# Fitting a minibinder to the sheet of an N-acetyltransferase

The binder covers a stretch of β-sheet on an N-acetyltransferase, along with nearby loops and a helix. This surface mixes hydrophobic side chains with lysines and arginines, and the 80-residue minibinder meets it mainly through its third and fourth helices and the loop between them. All structures and outcomes here are computed predictions, untested by experiment.

Target sequence: MASTEVTEDYDLHHKAGGRIGRAKIRLKITRVPEYNDWRFDGKVVVNGPTGNALGWIKGEVRTGKVCLVDDWVFPINLEGMGLATWLLDRLRDLIPEEVGVTPWLKGTLTPEDSKKSDRGFGKRRNDFWKRHLILDADPGAHYTPDSNGHDGSFLVPWRRNVFDPDKAGFTYRRV

Starting binder: SRRREFKEAMREIKEALKEIEGEELRELKERAIRLIDRILASRDEDEINRLYSDLIQALFDLDFDLRPYYYVIEKYFARR

Predicted complex (target, then binder):
Amino acid sequence: MASTEVTEDYDLHHKAGGRIGRAKIRLKITRVPEYNDWRFDGKVVVNGPTGNALGWIKGEVRTGKVCLVDDWVFPINLEGMGLATWLLDRLRDLIPEEVGVTPWLKGTLTPEDSKKSDRGFGKRRNDFWKRHLILDADPGAHYTPDSNGHDGSFLVPWRRNVFDPDKAGFTYRRV
Amino acid sequence: SRRREFKEAMREIKEALKEIEGEELRELKERAIRLIDRILASRDEDEINRLYSDLIQALFDLDFDLRPYYYVIEKYFARR
Repeated sequence: MASTEVTEDYDLHHKAGGRIGRAKIRLKITRVPEYNDWRFDGKVVVNGPTGNALGWIKGEVRTGKVCLVDDWVFPINLEGMGLATWLLDRLRDLIPEEVGVTPWLKGTLTPEDSKKSDRGFGKRRNDFWKRHLILDADPGAHYTPDSNGHDGSFLVPWRRNVFDPDKAGFTYRRV
Repeated sequence: SRRREFKEAMREIKEALKEIEGEELRELKERAIRLIDRILASRDEDEINRLYSDLIQALFDLDFDLRPYYYVIEKYFARR
């Protein structure tokens, strides 16, 4: 099985105050030719002005057409840092570079995540995906949150969600 | 308390770090352990933040799986 590993280092820059933090991504993409699939496994670390985050992502790209997000265990709920938005856009570049096409983005919204009591984790997760999924005009695109103990799901074209440095108060610059 | 639970997670991470083998990782592992010991000894939340900032960089470089501790860590920092 062939695999590719990408590591990227970043400085976080405030436009008035220079460098204010750092971030790193490590992404491993493994081809599984028996099923015409790729698996990805990644980590991200950020030291930023509003906090520190270490995240974990896992998923699959099936037949080069659908990117299934199996595991998105990082601080999507750290509002004000833009980490999840930035990472989603960065993965939108990295995964197609290896796979050769831009897949659709798919995920399952489990009620177990909605039952986590601290700070409405399930709602924050659902709000993140709702903000970043673009449903208009594409047949087959959908977003359904989890409800009454039943799984939610989404399937959408993977379009860019531009990281907004004005909202975040900083930008990422590759070193 | 949130701080107590956080420090218990730090102790568990320290024990897991001791299981990492490899001469090439030894210095980074020992640095991570020293950072944890300083966190455990501190009552200053600004100092703990600074130490944790350094710690997660070391844990990333060690490819450490922080997932089991994520809920406790997020809870501690969400309420500062």

Each trial mutates the running best, initially the starting binder, and is compared with it.

## The third and fourth helices

What happens on changing the binder's serine 53 to glycine?

The variant scores above the starting design and becomes the running best. Ser53, in helix 3, hydrogen-bonds to target Asn47 and Asn52. Glycine keeps only the backbone bond to Asn47, while binder Asn49 gains a backbone hydrogen bond with target Asn52. Removing the side chain may let the helix settle closer.

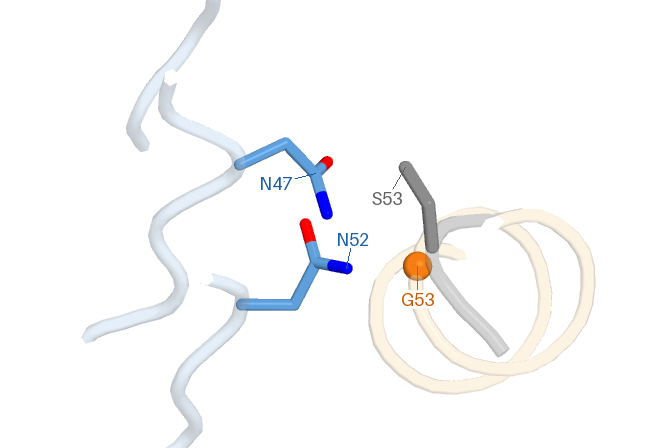
Serine 53 to glycine near target Asn47 and Asn52, with the old side chain gray, the new one orange and target residues blue. Here and below, any dashes link polar atoms that lie close in one sampled model; some don't hold up in repeat predictions, and the text doesn't count them.

How do leucine 59 to histidine, arginine 67 to glutamate and glutamate 74 to isoleucine fare together?

This design is predicted to bind far worse. Arg67, in helix 4, forms salt bridges with target Asp41 and Asp71. Glutamate pairs with target Lys58 instead, but puts a negative charge beside Asp41. Position 59 only grazes the target either way, and Ile74 rests on target Val73. The charge reversal is a plausible cause, though it is not tested alone.

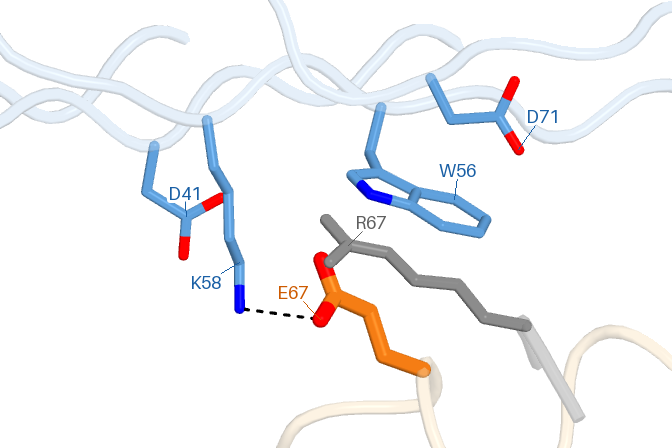
Arginine 67 to glutamate, with target Asp41, Trp56, Lys58 and Asp71.

What about glutamine 57 to tryptophan, aspartate 61 to tryptophan and aspartate 63 to tyrosine?

The result is far inferior by the score. The new rings lie against the sheet, but helix 3 gives up Gln57's hydrogen bonds to target Arg22 and Lys24, and Asp61's salt bridge to Lys24. Loop position 63 loses its bridges to target Arg26 and Lys43. Aromatic packing seems a poor substitute for charge pairing on this basic patch.

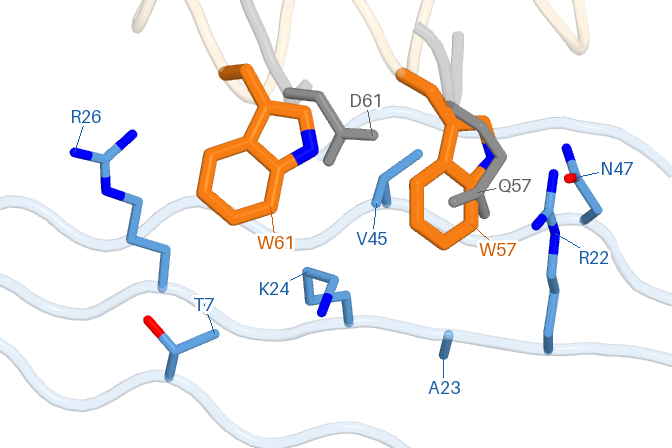
Glutamine 57 and aspartate 61, each to tryptophan, near target Arg22, Lys24, Arg26 and Asn47.

What does arginine 67 to lysine do alone?

It scores about level with the running best and is not kept. Lysine still lies against target Trp56 and pairs with target Asp71. The salt bridge to target Asp41 disappears, so it is probably dispensable.

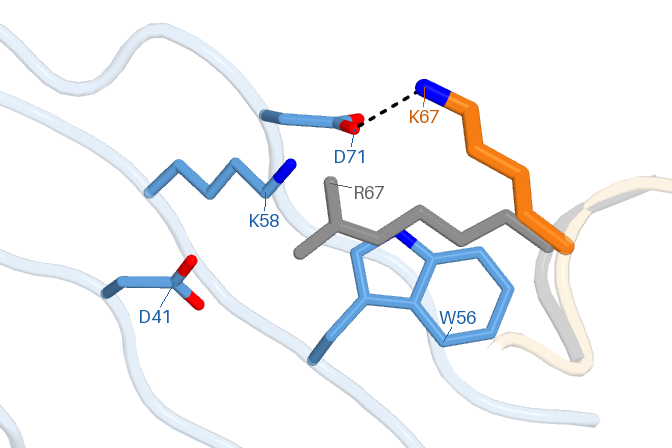
Arginine 67 to lysine among target Asp41, Trp56, Lys58 and Asp71.

How does the binder respond to isoleucine 56 to leucine, arginine 67 to lysine and tyrosine 70 to leucine?

Predicted binding is better, and all three mutations enter the running best. Leu56, in helix 3, stays against target Asn52, Ala53 and Leu54 but leaves Val45. Lys67 keeps target Trp56 and Asp71 and reaches Val73. Tyr70, in helix 4, touches target Val73 and hydrogen-bonds to the backbone of Phe74, whereas leucine nestles against the rings of target Trp56 and Phe121. Binder Asp63 also gains a salt bridge to target Lys28. Since lysine alone makes little difference, the gain probably involves one or both leucines.

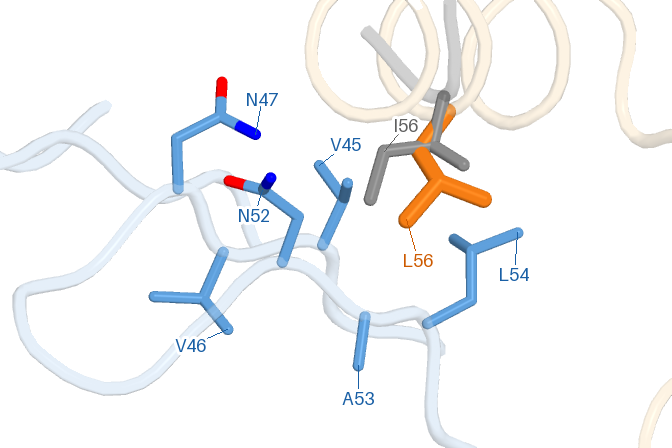
Isoleucine 56 to leucine beside target Val45, Asn52, Ala53 and Leu54.

What follows from leucine 40 to isoleucine, asparagine 49 to aspartate and leucine 56 to asparagine?

The design scores far below the running best. Position 40, in helix 2, has no lasting target contact before or after. In helix 3, Asp49 retains only the backbone hydrogen bond with target Asn52, and Asn56 loses its packing against that residue. Placing a polar amide against hydrophobic target Ala53 and Leu54 may also be costly.

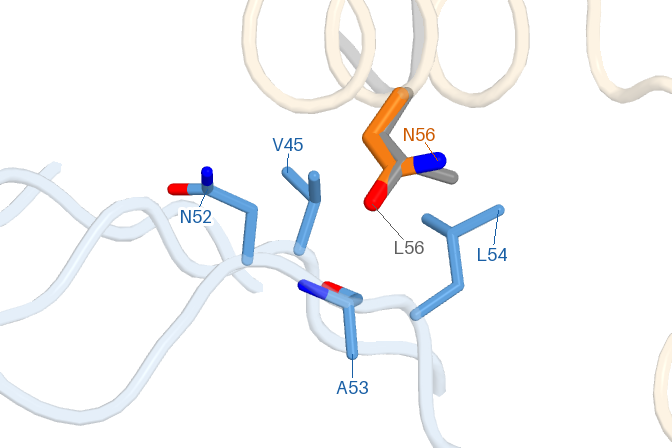
Leucine 56 to asparagine, with target Val45, Asn52, Ala53 and Leu54.

## The connecting loop and helix 4

What comes of aspartate 63 to tyrosine, phenylalanine 64 to aspartate and tyrosine 71 to histidine?

By the score, this trio is far inferior. Tyr63 abandons the salt bridges to target Arg26, Lys28 and Lys43. Asp64, replacing a ring that hardly meets the target, picks up Arg26 and Lys43, while His71 loses Tyr71's contact with target Asp118. The binder shifts, and its Leu70 leaves target Phe121. Moving the acid along the loop may pull the interface out of register.

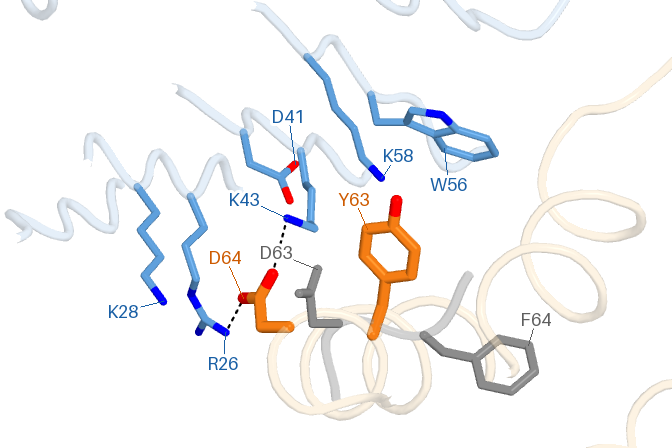
Aspartate 63 to tyrosine and phenylalanine 64 to aspartate, near target Arg26, Lys28 and Lys43.

Where does lysine 67 to isoleucine lead?

The model predicts far worse binding. Isoleucine still touches target Trp56, but loses Val73 and cannot form the salt bridge to target Asp71. With arginine and lysine performing alike, this position appears to need a long side chain with a positive tip.

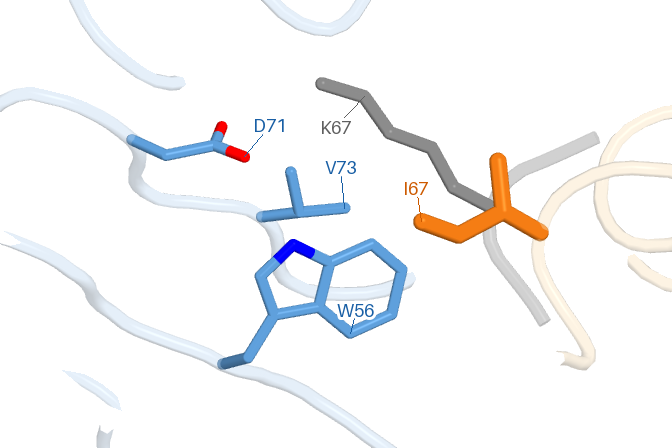
Lysine 67 to isoleucine beside target Trp56, Asp71 and Val73.

## The middle of the sheet and its flanks

What is the effect of phenylalanine 60 to tryptophan, aspartate 61 to phenylalanine and lysine 67 to histidine?

The variant lands far below the running best in score, and cannot be placed reliably on the target. Binder Phe60, in helix 3, lies across target Lys24, Ile25, Arg26, Lys43, Val44, Val45 and Leu54, with a backbone hydrogen bond to Arg26. Tryptophan may be too bulky there, but the other mutations also remove the charges that pair with target Lys24 and Asp71.

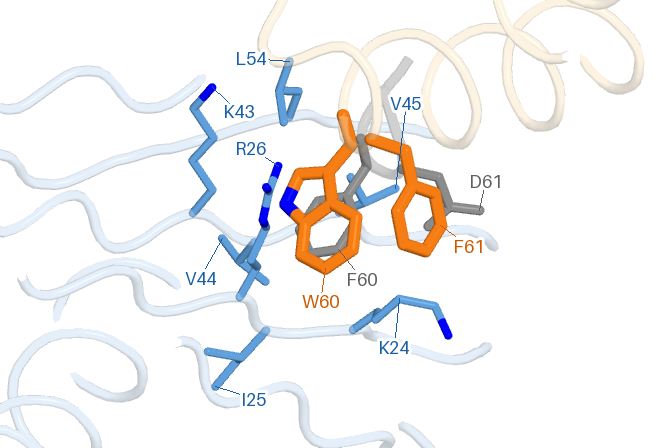
Phenylalanine 60 to tryptophan and aspartate 61 to phenylalanine, with target Lys24, Arg26, Lys43 and Val45.

How do phenylalanine 60 to valine, leucine 70 to proline and glutamate 74 to lysine turn out?

They leave the design far inferior by the score, and the binder shifts. Val60 reaches only target Arg26 and Lys43. Pro70 loses target Phe121 and may distort helix 4. Farther along that helix, Lys74 gives up glutamate's packing on target Pro75 and Phe121, its hydrogen bond to the Ile76 backbone and its salt bridge with Arg124. Any of these losses could contribute.

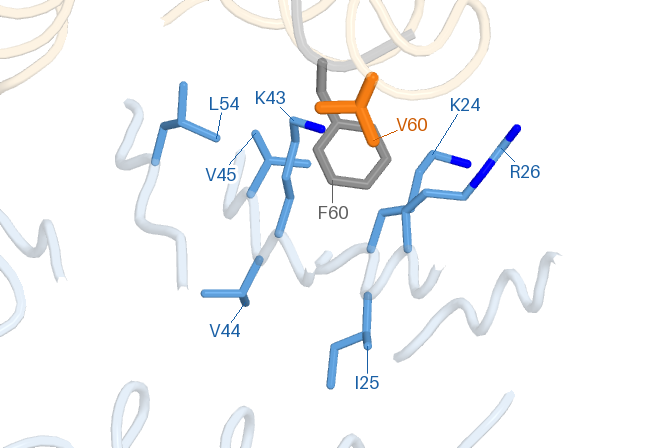
Phenylalanine 60 to valine over target Arg26, Lys43, Val45 and Leu54.

And phenylalanine 60 to glycine by itself?

Binding is expected to be far worse. Glycine merely brushes target Arg26, Lys43 and Leu54. Binder Asp61 switches from target Lys24 to Arg26, which binder Asp63 releases. The ring therefore seems both to cover the sheet and to keep the neighbouring salt bridges aligned.

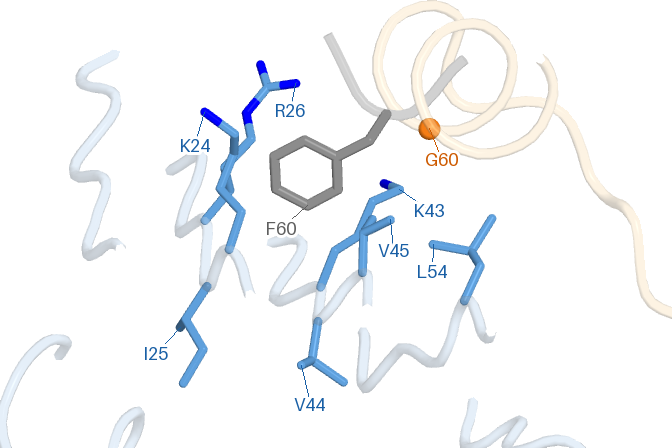
Phenylalanine 60 to glycine, with target Lys24, Arg26, Lys43 and Leu54.

What results from aspartate 61 to glutamate, aspartate 63 to proline and glutamate 74 to lysine?

The combination scores far below the running best. Glu61 pairs with target Arg26 instead of Lys24, and Pro63 holds no lasting contact. Lys74 finds target Glu79 and Asp118 but sits near Arg124, which shares its charge. Binder Phe60 also loses its backbone bond to target Arg26. The new salt bridges apparently do not make up for these losses.

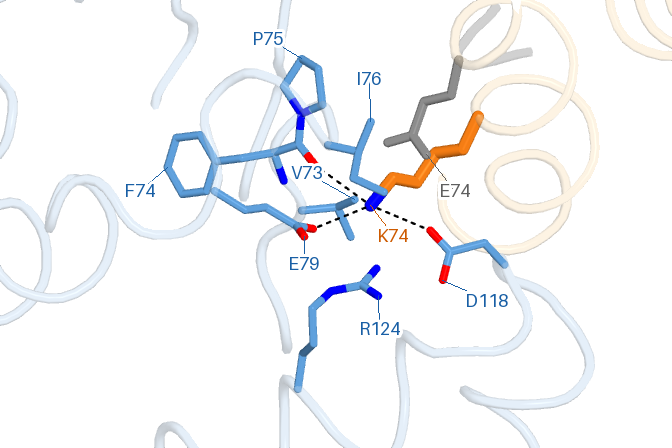
Glutamate 74 to lysine among target Pro75, Glu79, Asp118 and Arg124.

What about leucine 56 to valine, phenylalanine 60 to leucine and phenylalanine 64 to leucine?

The prediction is for far worse binding. Val56 trades target Asn52 and Ala53 for Val45, Leu60 misses target Ile25, Val44 and Leu54, and Leu64 makes no steady contact. Binder Asp61 and Asp63 lose salt bridges too, suggesting that the smaller side chains seat the helix differently.

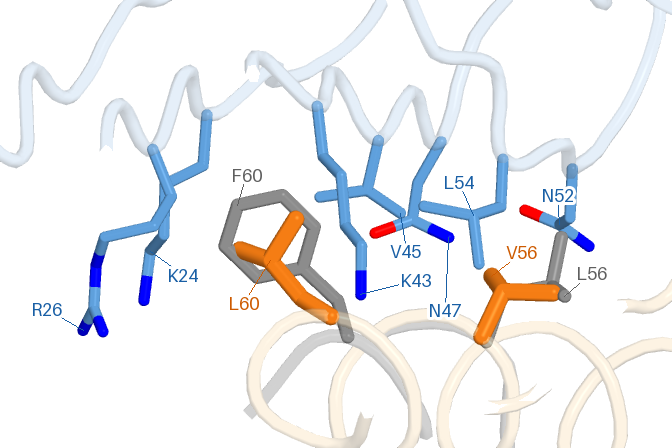
Phenylalanine 60 to leucine and leucine 56 to valine, near target Arg26, Val45, Asn52 and Leu54.

How does phenylalanine 60 to arginine fare?

It scores far below the running best, with no dependable placement on the target. Arginine would bring a positive charge among target Lys24, Arg26 and Lys43, so repulsion and the loss of the ring's packing are likely causes.

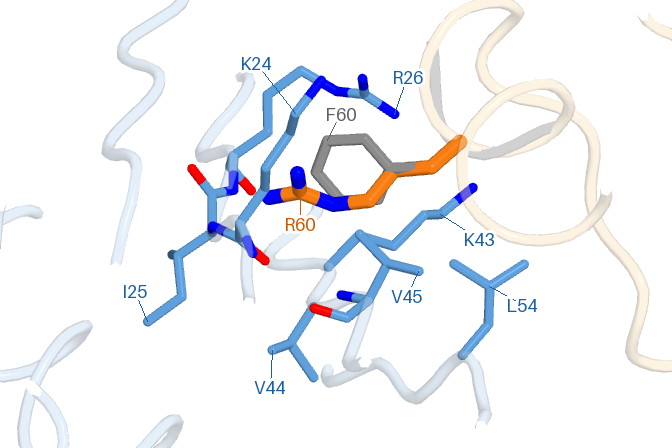
Phenylalanine 60 to arginine, laid onto the earlier design's pose near target Lys24, Arg26 and Lys43.

What happens with glycine 53 to aspartate, phenylalanine 60 to tryptophan and leucine 70 to tyrosine?

This variant is far inferior by the score. Its placement is uncertain, so no contacts can explain the result. All three side chains grow, which might crowd the target near Asn47, across the sheet or beside Trp56 and Phe121.

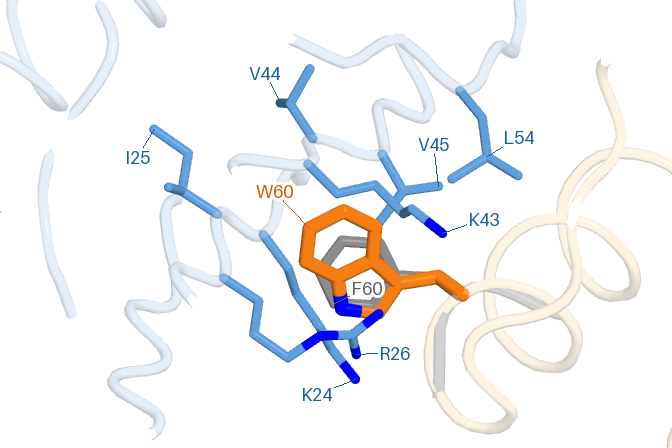
Phenylalanine 60 to tryptophan, laid onto the earlier design's pose over target Arg26, Lys43, Val45 and Leu54.

What does phenylalanine 60 to leucine do on its own?

It is predicted to bind worse, though less severely than with glycine or arginine. Leucine keeps target Lys24, Arg26, Lys43 and Val45, plus the backbone bond to Arg26, but loses Ile25, Val44 and Leu54. It seems to offer suitable chemistry with too little breadth. The steeper fall when positions 56 and 64 also change suggests that those mutations add a cost.

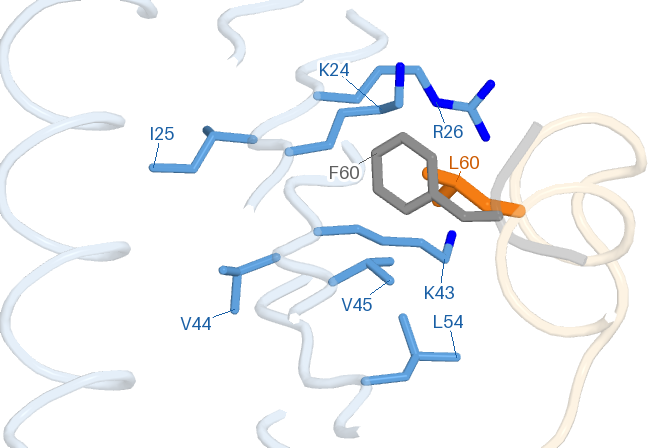
Phenylalanine 60 to leucine, with target Ile25, Arg26, Val44, Val45 and Leu54.

## What this target wants

The overall best design carries serine 53 to glycine, isoleucine 56 to leucine, arginine 67 to lysine and tyrosine 70 to leucine. It scores far above the start, and its interface is predicted with confidence.

Final binder: SRRREFKEAMREIKEALKEIEGEELRELKERAIRLIDRILASRDEDEINRLYGDLLQALFDLDFDLKPYLYVIEKYFARR

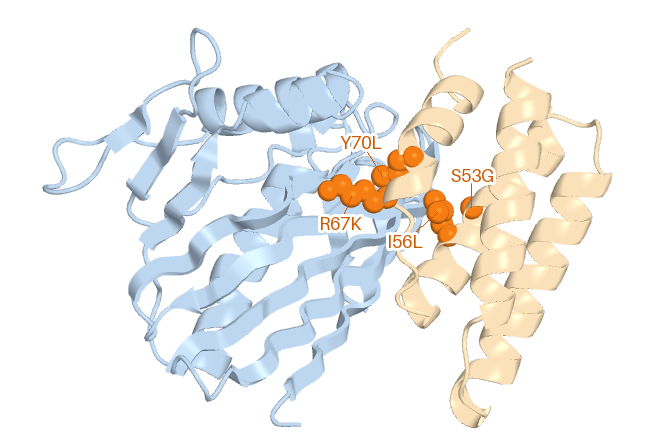
The whole final complex, with the target pale blue, the binder pale orange and side chains that differ from the start as orange spheres.

The predictions favor phenylalanine at binder position 60, spread across the sheet, and a long, positive side chain at 67, lying on target Trp56 and pairing with Asp71. They prefer glycine to serine at 53, next to target Asn47.

On evidence from combined mutations only, they also favor leucines at 56 and 70, against target Leu54 and the Trp56 and Phe121 rings respectively. The same goes for aspartates at 61 and 63, facing target Lys24, Arg26, Lys28 and Lys43, and for glutamate at 74, near target Arg124.

They argue against shrinking or charging position 60, removing the positive charge at 67, and trading the binder's paired acids for aromatic rings, proline or lysine.